We started from a nanobody of 122 residues, directed against a phospholipid transport system transporter-binding protein from Alteromonadaceae. Every structure and every change in binding here was computed, and none was measured.

The target sequence was: MSERTLITLSGALDRQSLTKDWWSQLSSSDKQSYRQAGACTFDFAKVERVDSAGLAWTINAIRDGRAQGIKITLCNLPEKMLKLAKISEIDALLPVQNATPSQ

The starting design was: EVQLVESGGGLVQPGRSLTLSCAASGFTLSNSLMGWYRQAPGKQRELVALILGGKTYYADSVKGRFTISRDNAKNSIYLQMNSLRPEDTALYYCAKDATDDDGGIDLNQTYWGQGTQVTVSS

A model of the two together, with the target as the first chain:
């Protein structure tokens, strides 16, 4: 049941929409579940808009997850988000899967 | 209406230089994520260079040889291509990612020019 957790992101990952870091907004039940699994995947397939705050939020989520023993990977990362990471010189910090995670 | 028009392509010998131009209309360049892409026949389109504000990015295959620049007065971006190789032969596209005034990027809309052909042949 809890071997791998897929987190579907959607809509806008931007300064106006992102008010709390990923870990900070989770319920205690969700936190426990992710800790027990030790890994989760962020799926960006339904994300429609991103800015530098969305990129920062994602980086912070990866950092916070690592601090909790949770390995986060990213799937369906939008090309434009990767471009933003490249021009910001932080693309090496993104743990990207090259294959479609769900089929 | 966003429009992008590339020019400056041509046939050149290896080792020579070309400058590509992309004239833009319908938006302000200074806050736009702009780029040059290229597509060789039978290949997928690949990123060549990006510019956003004062920052630039180059693909490893062109780093040190190509330079992207912006002229806000002419509302244009350029690609200076030095030390051209046969592998640089491709249709070159200028592109703009859709952005709002705050620099947010719409992931579903990219504006493309028609392309300008660069052929490097001995």
């Amino acid at each position: 049941m809890s071997e791998r957790t897929l987190i579907t992101l959607s809509g806008a990952l931007d300064r106006q929409s992102l008010t709390k870091d990923w870990w900070s907004q989770l319920s205690s039940s969700d936190k426990q579940s992710y800790r027990q699994a030790g890994a989760c995947t962020f799926d960006f397939a339904k994300v429609e808009r991103v800015d530098s705050a969305g990129l920062a939020w994602t980086i912070n989520a990866i950092r916070d997850g690592r601090a909790q023993g949770i390995k986060i990977t990213l799937c369906n990362l939008p090309e434009k988000m990767l471009k933003l990471a490249k021009i910001s010189e932080i693309d090496a910090l993104l743990p990207v899967q090259n294959a479609t995670p769900s089929q | 209406e966003v429009q992008l028009v590339e020019s400056g392509g041509g046939l050149v010998q290896p080792g020579r230089s070309l400058t590509l131009s992309c004239a833009a209309s319908g938006f302000t360049l200074s806050n736009s994520l702009m780029g040059w892409y290229r597509q060789a026949p039978g290949k997928q389109r690949e990123l060549v260079a990006l510019i956003l504000g004062g920052k630039t990015y180059y693909a490893d295959s062109v780093k040190g040889r190509f330079t992207i620049s912006r002229d806000n007065a002419k509302n244009s971006i350029y690609l200076q291509m030095n030390s051209l190789r046969p592998e640089d032969t491709a249709l070159y596209y200028c592109a703009k990612d859709a952005t709002d005034d705050d620099g947010g990027i719409d992931l579903n809309q990219t504006y493309w020019g028609q392309g300008t052909q660069v052929t490097v042949s001995s």

Residues are numbered sequentially along each chain, not by an antibody scheme. The binder's CDR3 lay along a target loop, where its I105 and L107 made backbone hydrogen bonds with V50 and E48, respectively. Its aspartates formed salt bridges: D97 with the target's K80 and K83, D100 with R49, and D102 with R15. CDR2 rested against K83, K86 and I87 on a target helix, and the framework residue Y37 hydrogen-bonded to K83.

Each variant was made from the best design so far, which I'll call the parent sequence.

## Variant 1: D97→Q

When D97→Q went into the binder's CDR3, predicted affinity fell sharply. The aspartate had rested against the target's K80 and paired with the charges of both K80 and K83. Glutamine can form hydrogen bonds but has no charge, so lost attraction to the lysines was a likely cause. The variant could not be placed reliably on the target, leaving its contacts unknown.

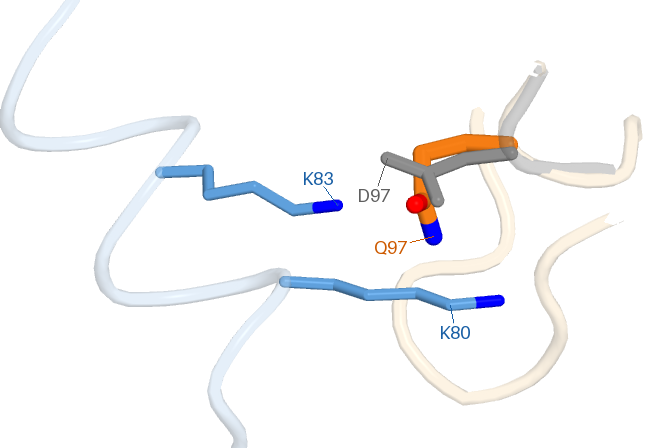
D97→Q is laid onto the earlier design's pose, with the old side chain gray, the new one orange, and the target's K80 and K83 blue. Each close-up shows one of several predicted models, with close polar atoms joined by dashes; some don't hold up in repeat predictions, and the text doesn't count them.

## Variant 2: N108→R

The effect of N108→R on predicted binding, judged against the parent sequence, was neutral. This CDR3 asparagine had only grazed the target's E48 and K80, and arginine did the same. Its positive charge found no salt bridge with E48, and the substitution was not kept.

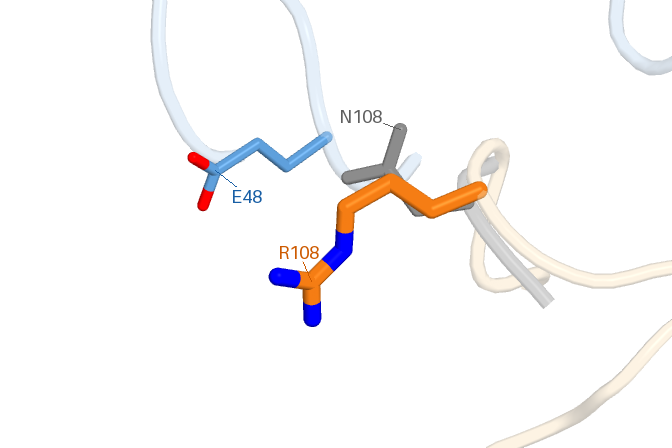
N108→R is shown with the target's E48.

## Variant 3: Q109→V

Q109→V, also in CDR3, gave a gain in predicted affinity and became the parent sequence. Before and after, the residue hydrogen-bonded to the target's K80 through its backbone, so the contacts did not explain the gain. Valine, which branches close to the backbone, may have helped hold the loop in a suitable shape.

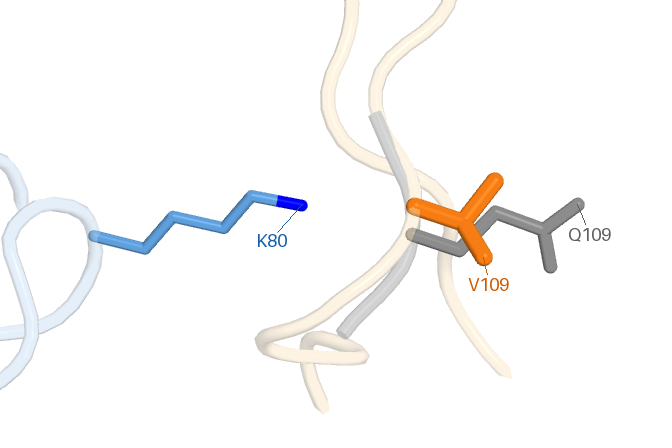
Q109→V is shown with the target's K80.

## Variant 4: K55→N

The K55→N variant's modelled affinity probably stayed level with that of the parent sequence. In CDR2, lysine and asparagine each leaned on the target's I87, which suggested that this contact needed neither the charge nor the full length of lysine. K55 stayed.

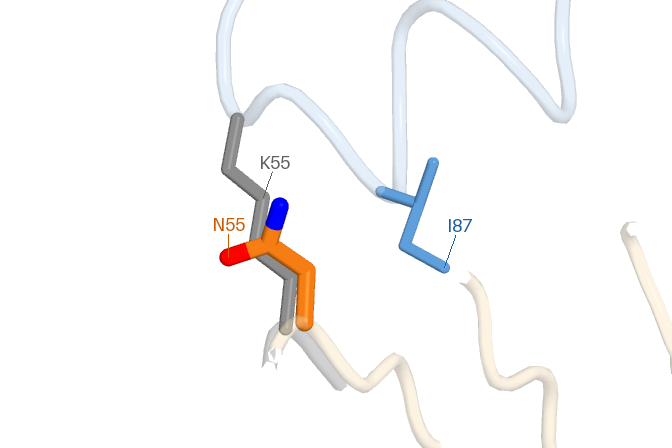
K55→N appears beside the target's I87.

## Variant 5: I51→Q

I51→Q, compared with the parent sequence, was predicted to preserve affinity. Either side chain at this CDR2 position only brushed the target's I87. The binder's neighboring L52 lost its own contact with I87, apparently at little cost, and the parent sequence was unchanged.

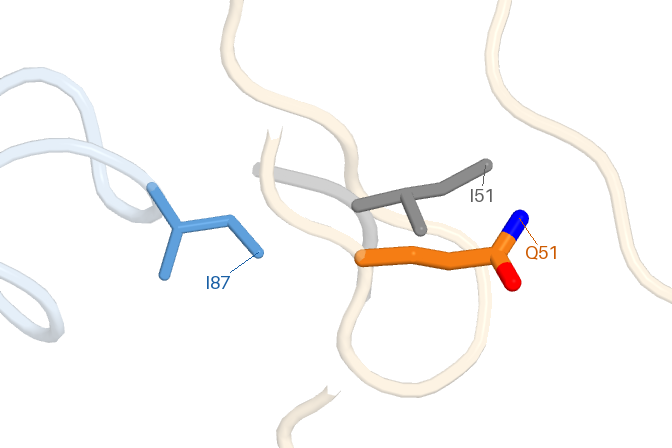
I51→Q appears with the target's I87.

## Variant 6: D106→Q

When D106→Q was put into CDR3, computed affinity dropped steeply. In the parent sequence, the aspartate had a salt bridge with the target's R49 and a backbone hydrogen bond to K80. Glutamine kept the hydrogen bond but lost the salt bridge, which pointed to a need for negative charge near this basic part of the target.

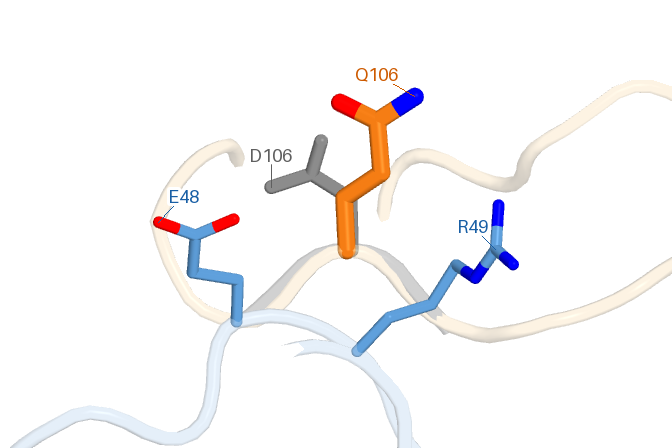
D106→Q is drawn with the target's E48 and R49.

## Variant 7: T110→D

The effect of T110→D, judged against the parent sequence, was a reduction in predicted binding. This CDR3 threonine had hydrogen-bonded to the target's K80, and aspartate made a salt bridge there instead. That sounds like a good trade, and the contacts alone did not explain the loss. With the binder's D97 already paired to K80, another acid may have gained too little to pay for shedding its water.

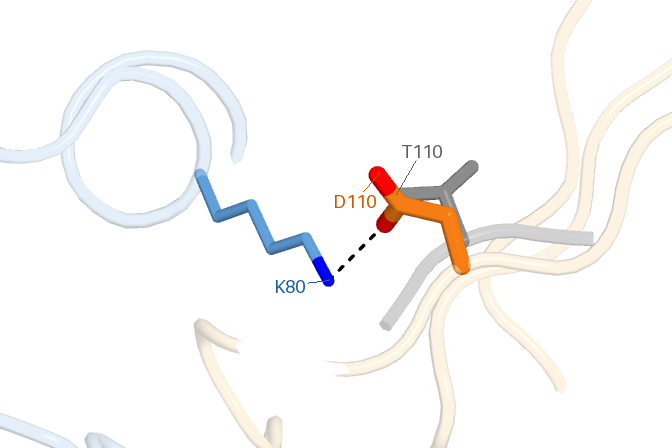
T110→D is drawn with the target's K80.

## Variant 8: D97→Q

D97→Q, now in a binder carrying V109, gave a large loss of predicted affinity. Once again, removing the acid that paired with the target's K80 and K83 left no dependable model of the complex. The valine evidently did not compensate.

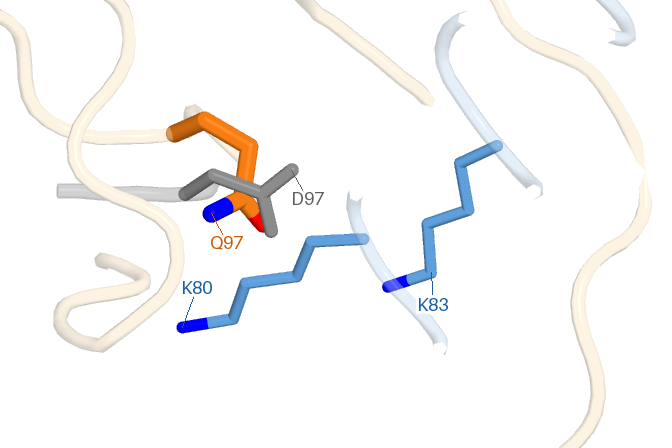
D97→Q is shown with the target's K80 and K83.

## Variant 9: L107→E

The L107→E variant's expected affinity sank far below that of the parent sequence. This CDR3 leucine had nestled among the target's V47, E48, R49, V50, P78 and K80, with its backbone bonded to that of E48. With glutamate, the binder sat differently and the residue merely skimmed R49. A charged group was probably a poor fit for a niche lined partly by valines and proline, next to the acidic E48.

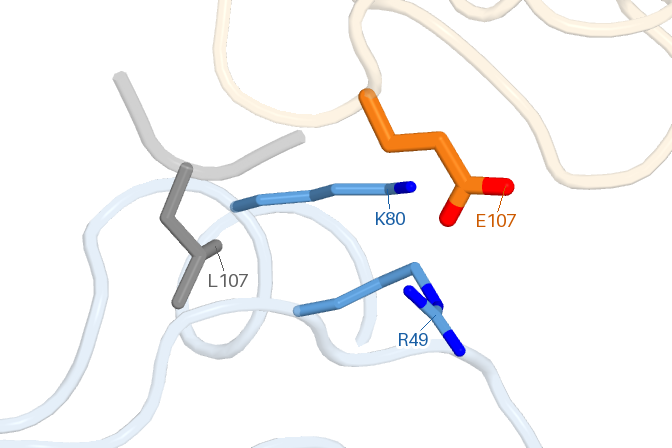
L107→E is shown with the target's R49 and K80, with the old binder laid onto the new pose.

## Variant 10: D97→Y

D97→Y, compared with the parent sequence, was predicted to reduce affinity greatly. An aromatic ring can interact favorably with lysine, but tyrosine apparently could not replace the aspartate's salt bridges to the target's K80 and K83. No trustworthy placement of the binder emerged.

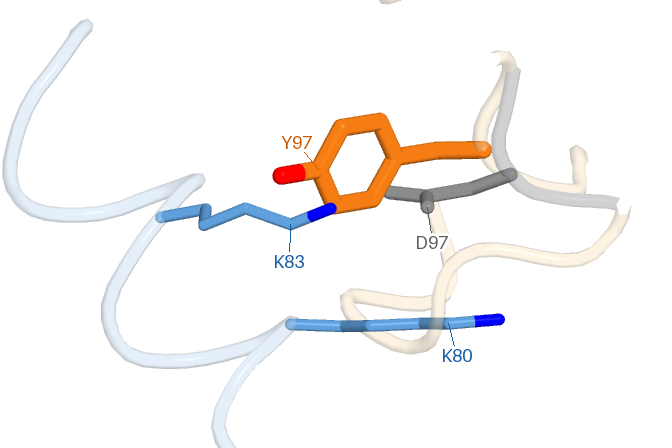
D97→Y is laid onto the earlier design's pose beside the target's K80 and K83.

## Variant 11: L50→I

When L50→I went into CDR2, predicted affinity rose, and this became the parent sequence. Leucine had lain against the target's K83, while isoleucine reached I87 as well. Moving the branch point seemed to fit the same nonpolar bulk more closely to the helix. Elsewhere, the binder's D102 gained a hydrogen bond to the target's Q16, which may also have contributed.

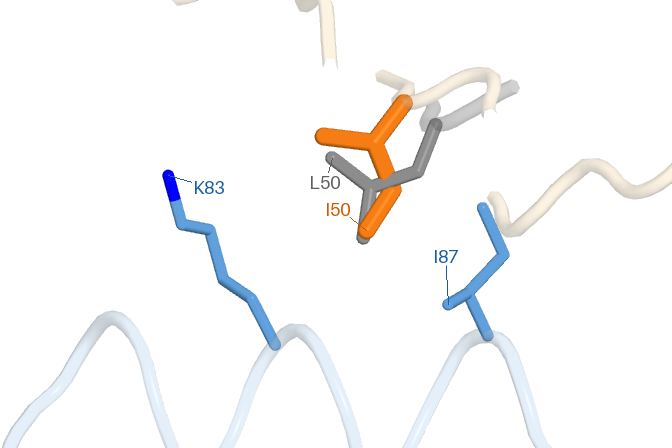
L50→I appears with the target's K83 and I87.

## Variant 12: D100→Y

The effect of D100→Y on computed binding, judged against the parent sequence, was a severe reduction. This CDR3 aspartate had formed a salt bridge with the target's R49, and with tyrosine the binding arrangement became uncertain. The lost charge, the added bulk, or both could have been responsible.

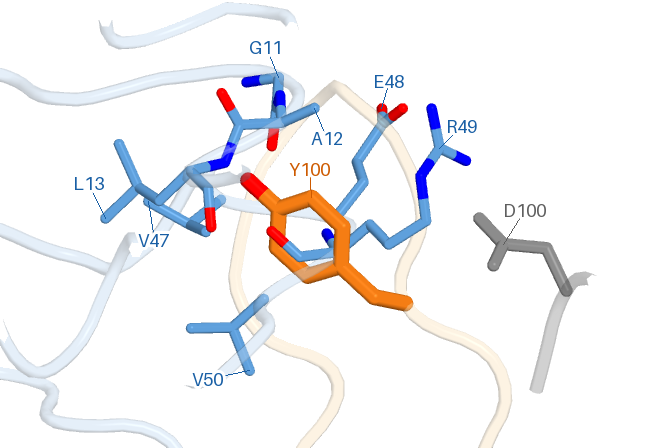
D100→Y is laid onto the earlier design's pose, with the target's G11 to L13 and V47 to V50.

## Variant 13: D97→Y

D97→Y, this time alongside I50 and V109, brought a heavy loss of predicted affinity. Without the aspartate's bridges to the target's K80 and K83, the complex again could not be modelled with confidence. The added packing in CDR2 did not appear to make that charge dispensable.

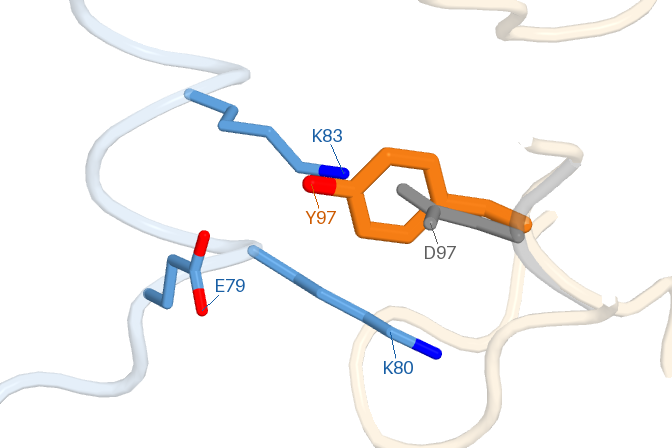
D97→Y is laid onto the earlier design's pose near the target's E79, K80 and K83.

## Variant 14: G104→T

The G104→T variant's modelled affinity probably rose above that of the parent sequence, and the substitution was carried forward. Glycine, with no side chain, had hardly reached the target's R49, V50 and D51, whereas threonine settled against them. It likely filled spare room between CDR3 and the target loop, and it may also have made CDR3 less flexible.

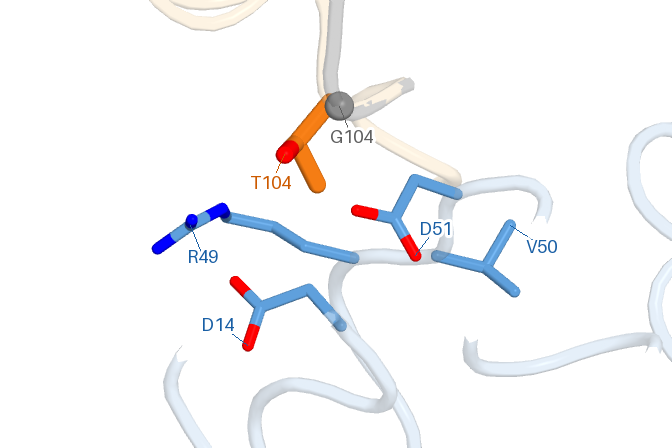
G104→T is drawn with the target's D14, R49, V50 and D51.

## Variant 15: I50→Q

I50→Q, compared with the parent sequence, was predicted to weaken binding drastically. Glutamine still lay against the target's K83 and even hydrogen-bonded to its backbone, but the contact with I87 was gone. Leucine had lacked that contact too, so the size of the fall probably also reflected the cost of burying a polar amide.

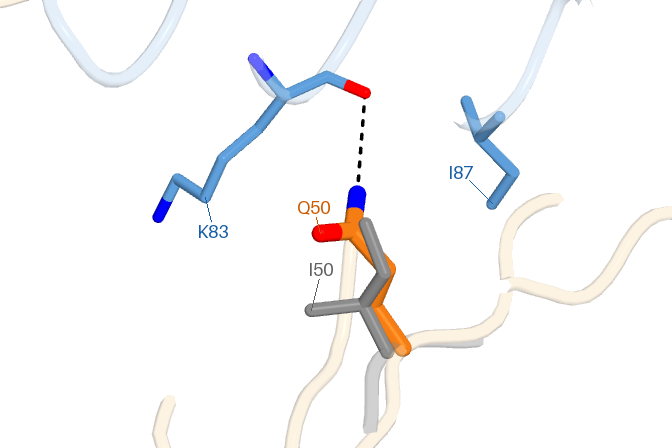
I50→Q is drawn with the target's K83 and I87.

## Variant 16: L29→V

When L29→V was put into CDR1, predicted affinity held. Neither residue made lasting contact with the target. The binder's L33 came to rest against the target's K83, but with no evident benefit, and L29 was retained.

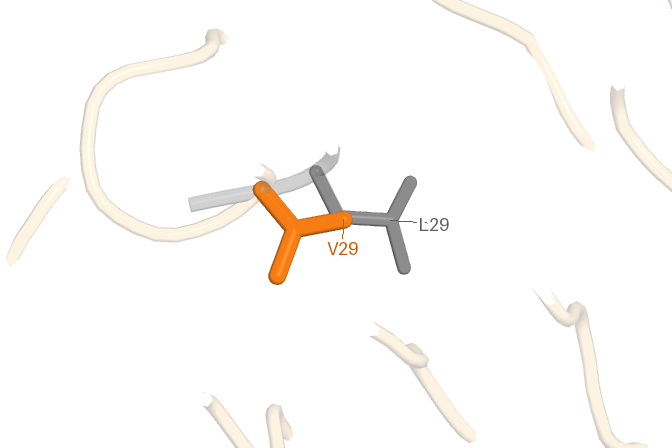
L29→V is shown with no target residue near enough to be drawn.

## Variant 17: Y57→L

The effect of Y57→L on expected binding, judged against the parent sequence, was neutral. In CDR2, leucine kept the tyrosine's packing against the target's K86 and I87 but gave up its hydrogen bond to K86. Either that bond mattered little, or a new contact between the binder's L33 and the target's K83 offset its loss. Y57 stayed.

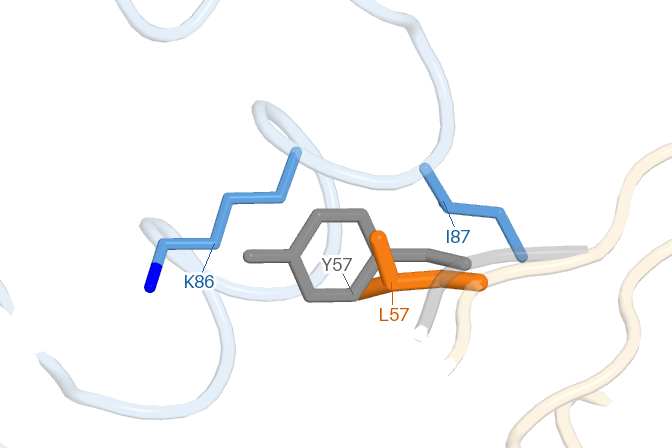
Y57→L appears beside the target's K86 and I87.

## Variant 18: D97→W

D97→W led to a large loss of predicted affinity. Tryptophan offered no charge to the target's K80 and K83, and the binder's position was left unresolved. Its size may have hurt, but the smaller glutamine had also fared badly, so the missing negative charge was the simplest common explanation.

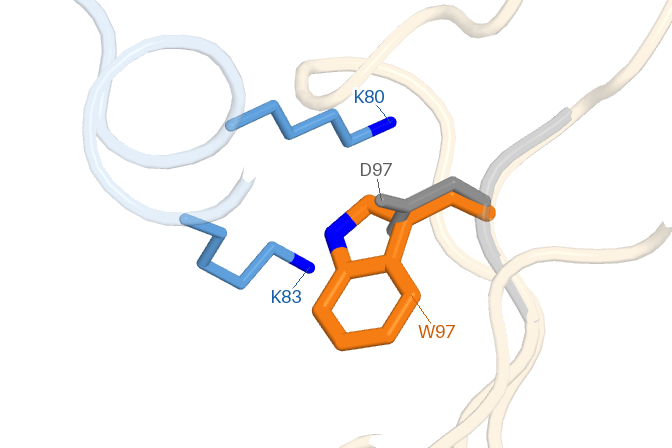
D97→W is laid onto the earlier design's pose next to the target's K80 and K83.

## The final design and the target's preferences

The best design overall was variant 14, which combined Q109→V, L50→I and G104→T. It was predicted to bind far better than the starting design, and its interface was modelled with confidence.

Its sequence was: EVQLVESGGGLVQPGRSLTLSCAASGFTLSNSLMGWYRQAPGKQRELVAIILGGKTYYADSVKGRFTISRDNAKNSIYLQMNSLRPEDTALYYCAKDATDDDGTIDLNVTYWGQGTQVTVSS

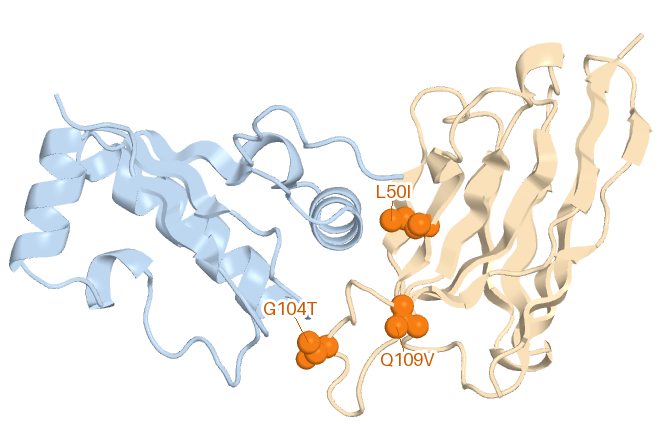
The whole final complex is shown with the target pale blue, the binder pale orange, and the side chains that differ from the start as orange spheres.

So what did this target want from a binder? The predictions favored aspartates facing its basic residues: binder D97 at K80 and K83, and D100 at R49. They also favored D106, although its salt bridge to R49 was not seen in the final model.

Around those charges, they favored close packing. Against the target loop, that meant leucine at binder position 107 and threonine over glycine at 104, alongside the backbone pairing of I105 and L107. Against the helix, it meant isoleucine at 50, with either tyrosine or leucine at 57. Near the target's K80, valine was preferred to glutamine at 109, and threonine to aspartate at 110. The substitutions tried at 29, 51, 55 and 108 made little difference.

The predictions argued against replacing those aspartates with neutral or aromatic residues, and against putting polar or charged groups into the nonpolar contacts at 50 and 107. They also gave reason not to judge a design by one new bond, since a salt bridge at 110 and a hydrogen bond at 50 each came with weaker predicted binding.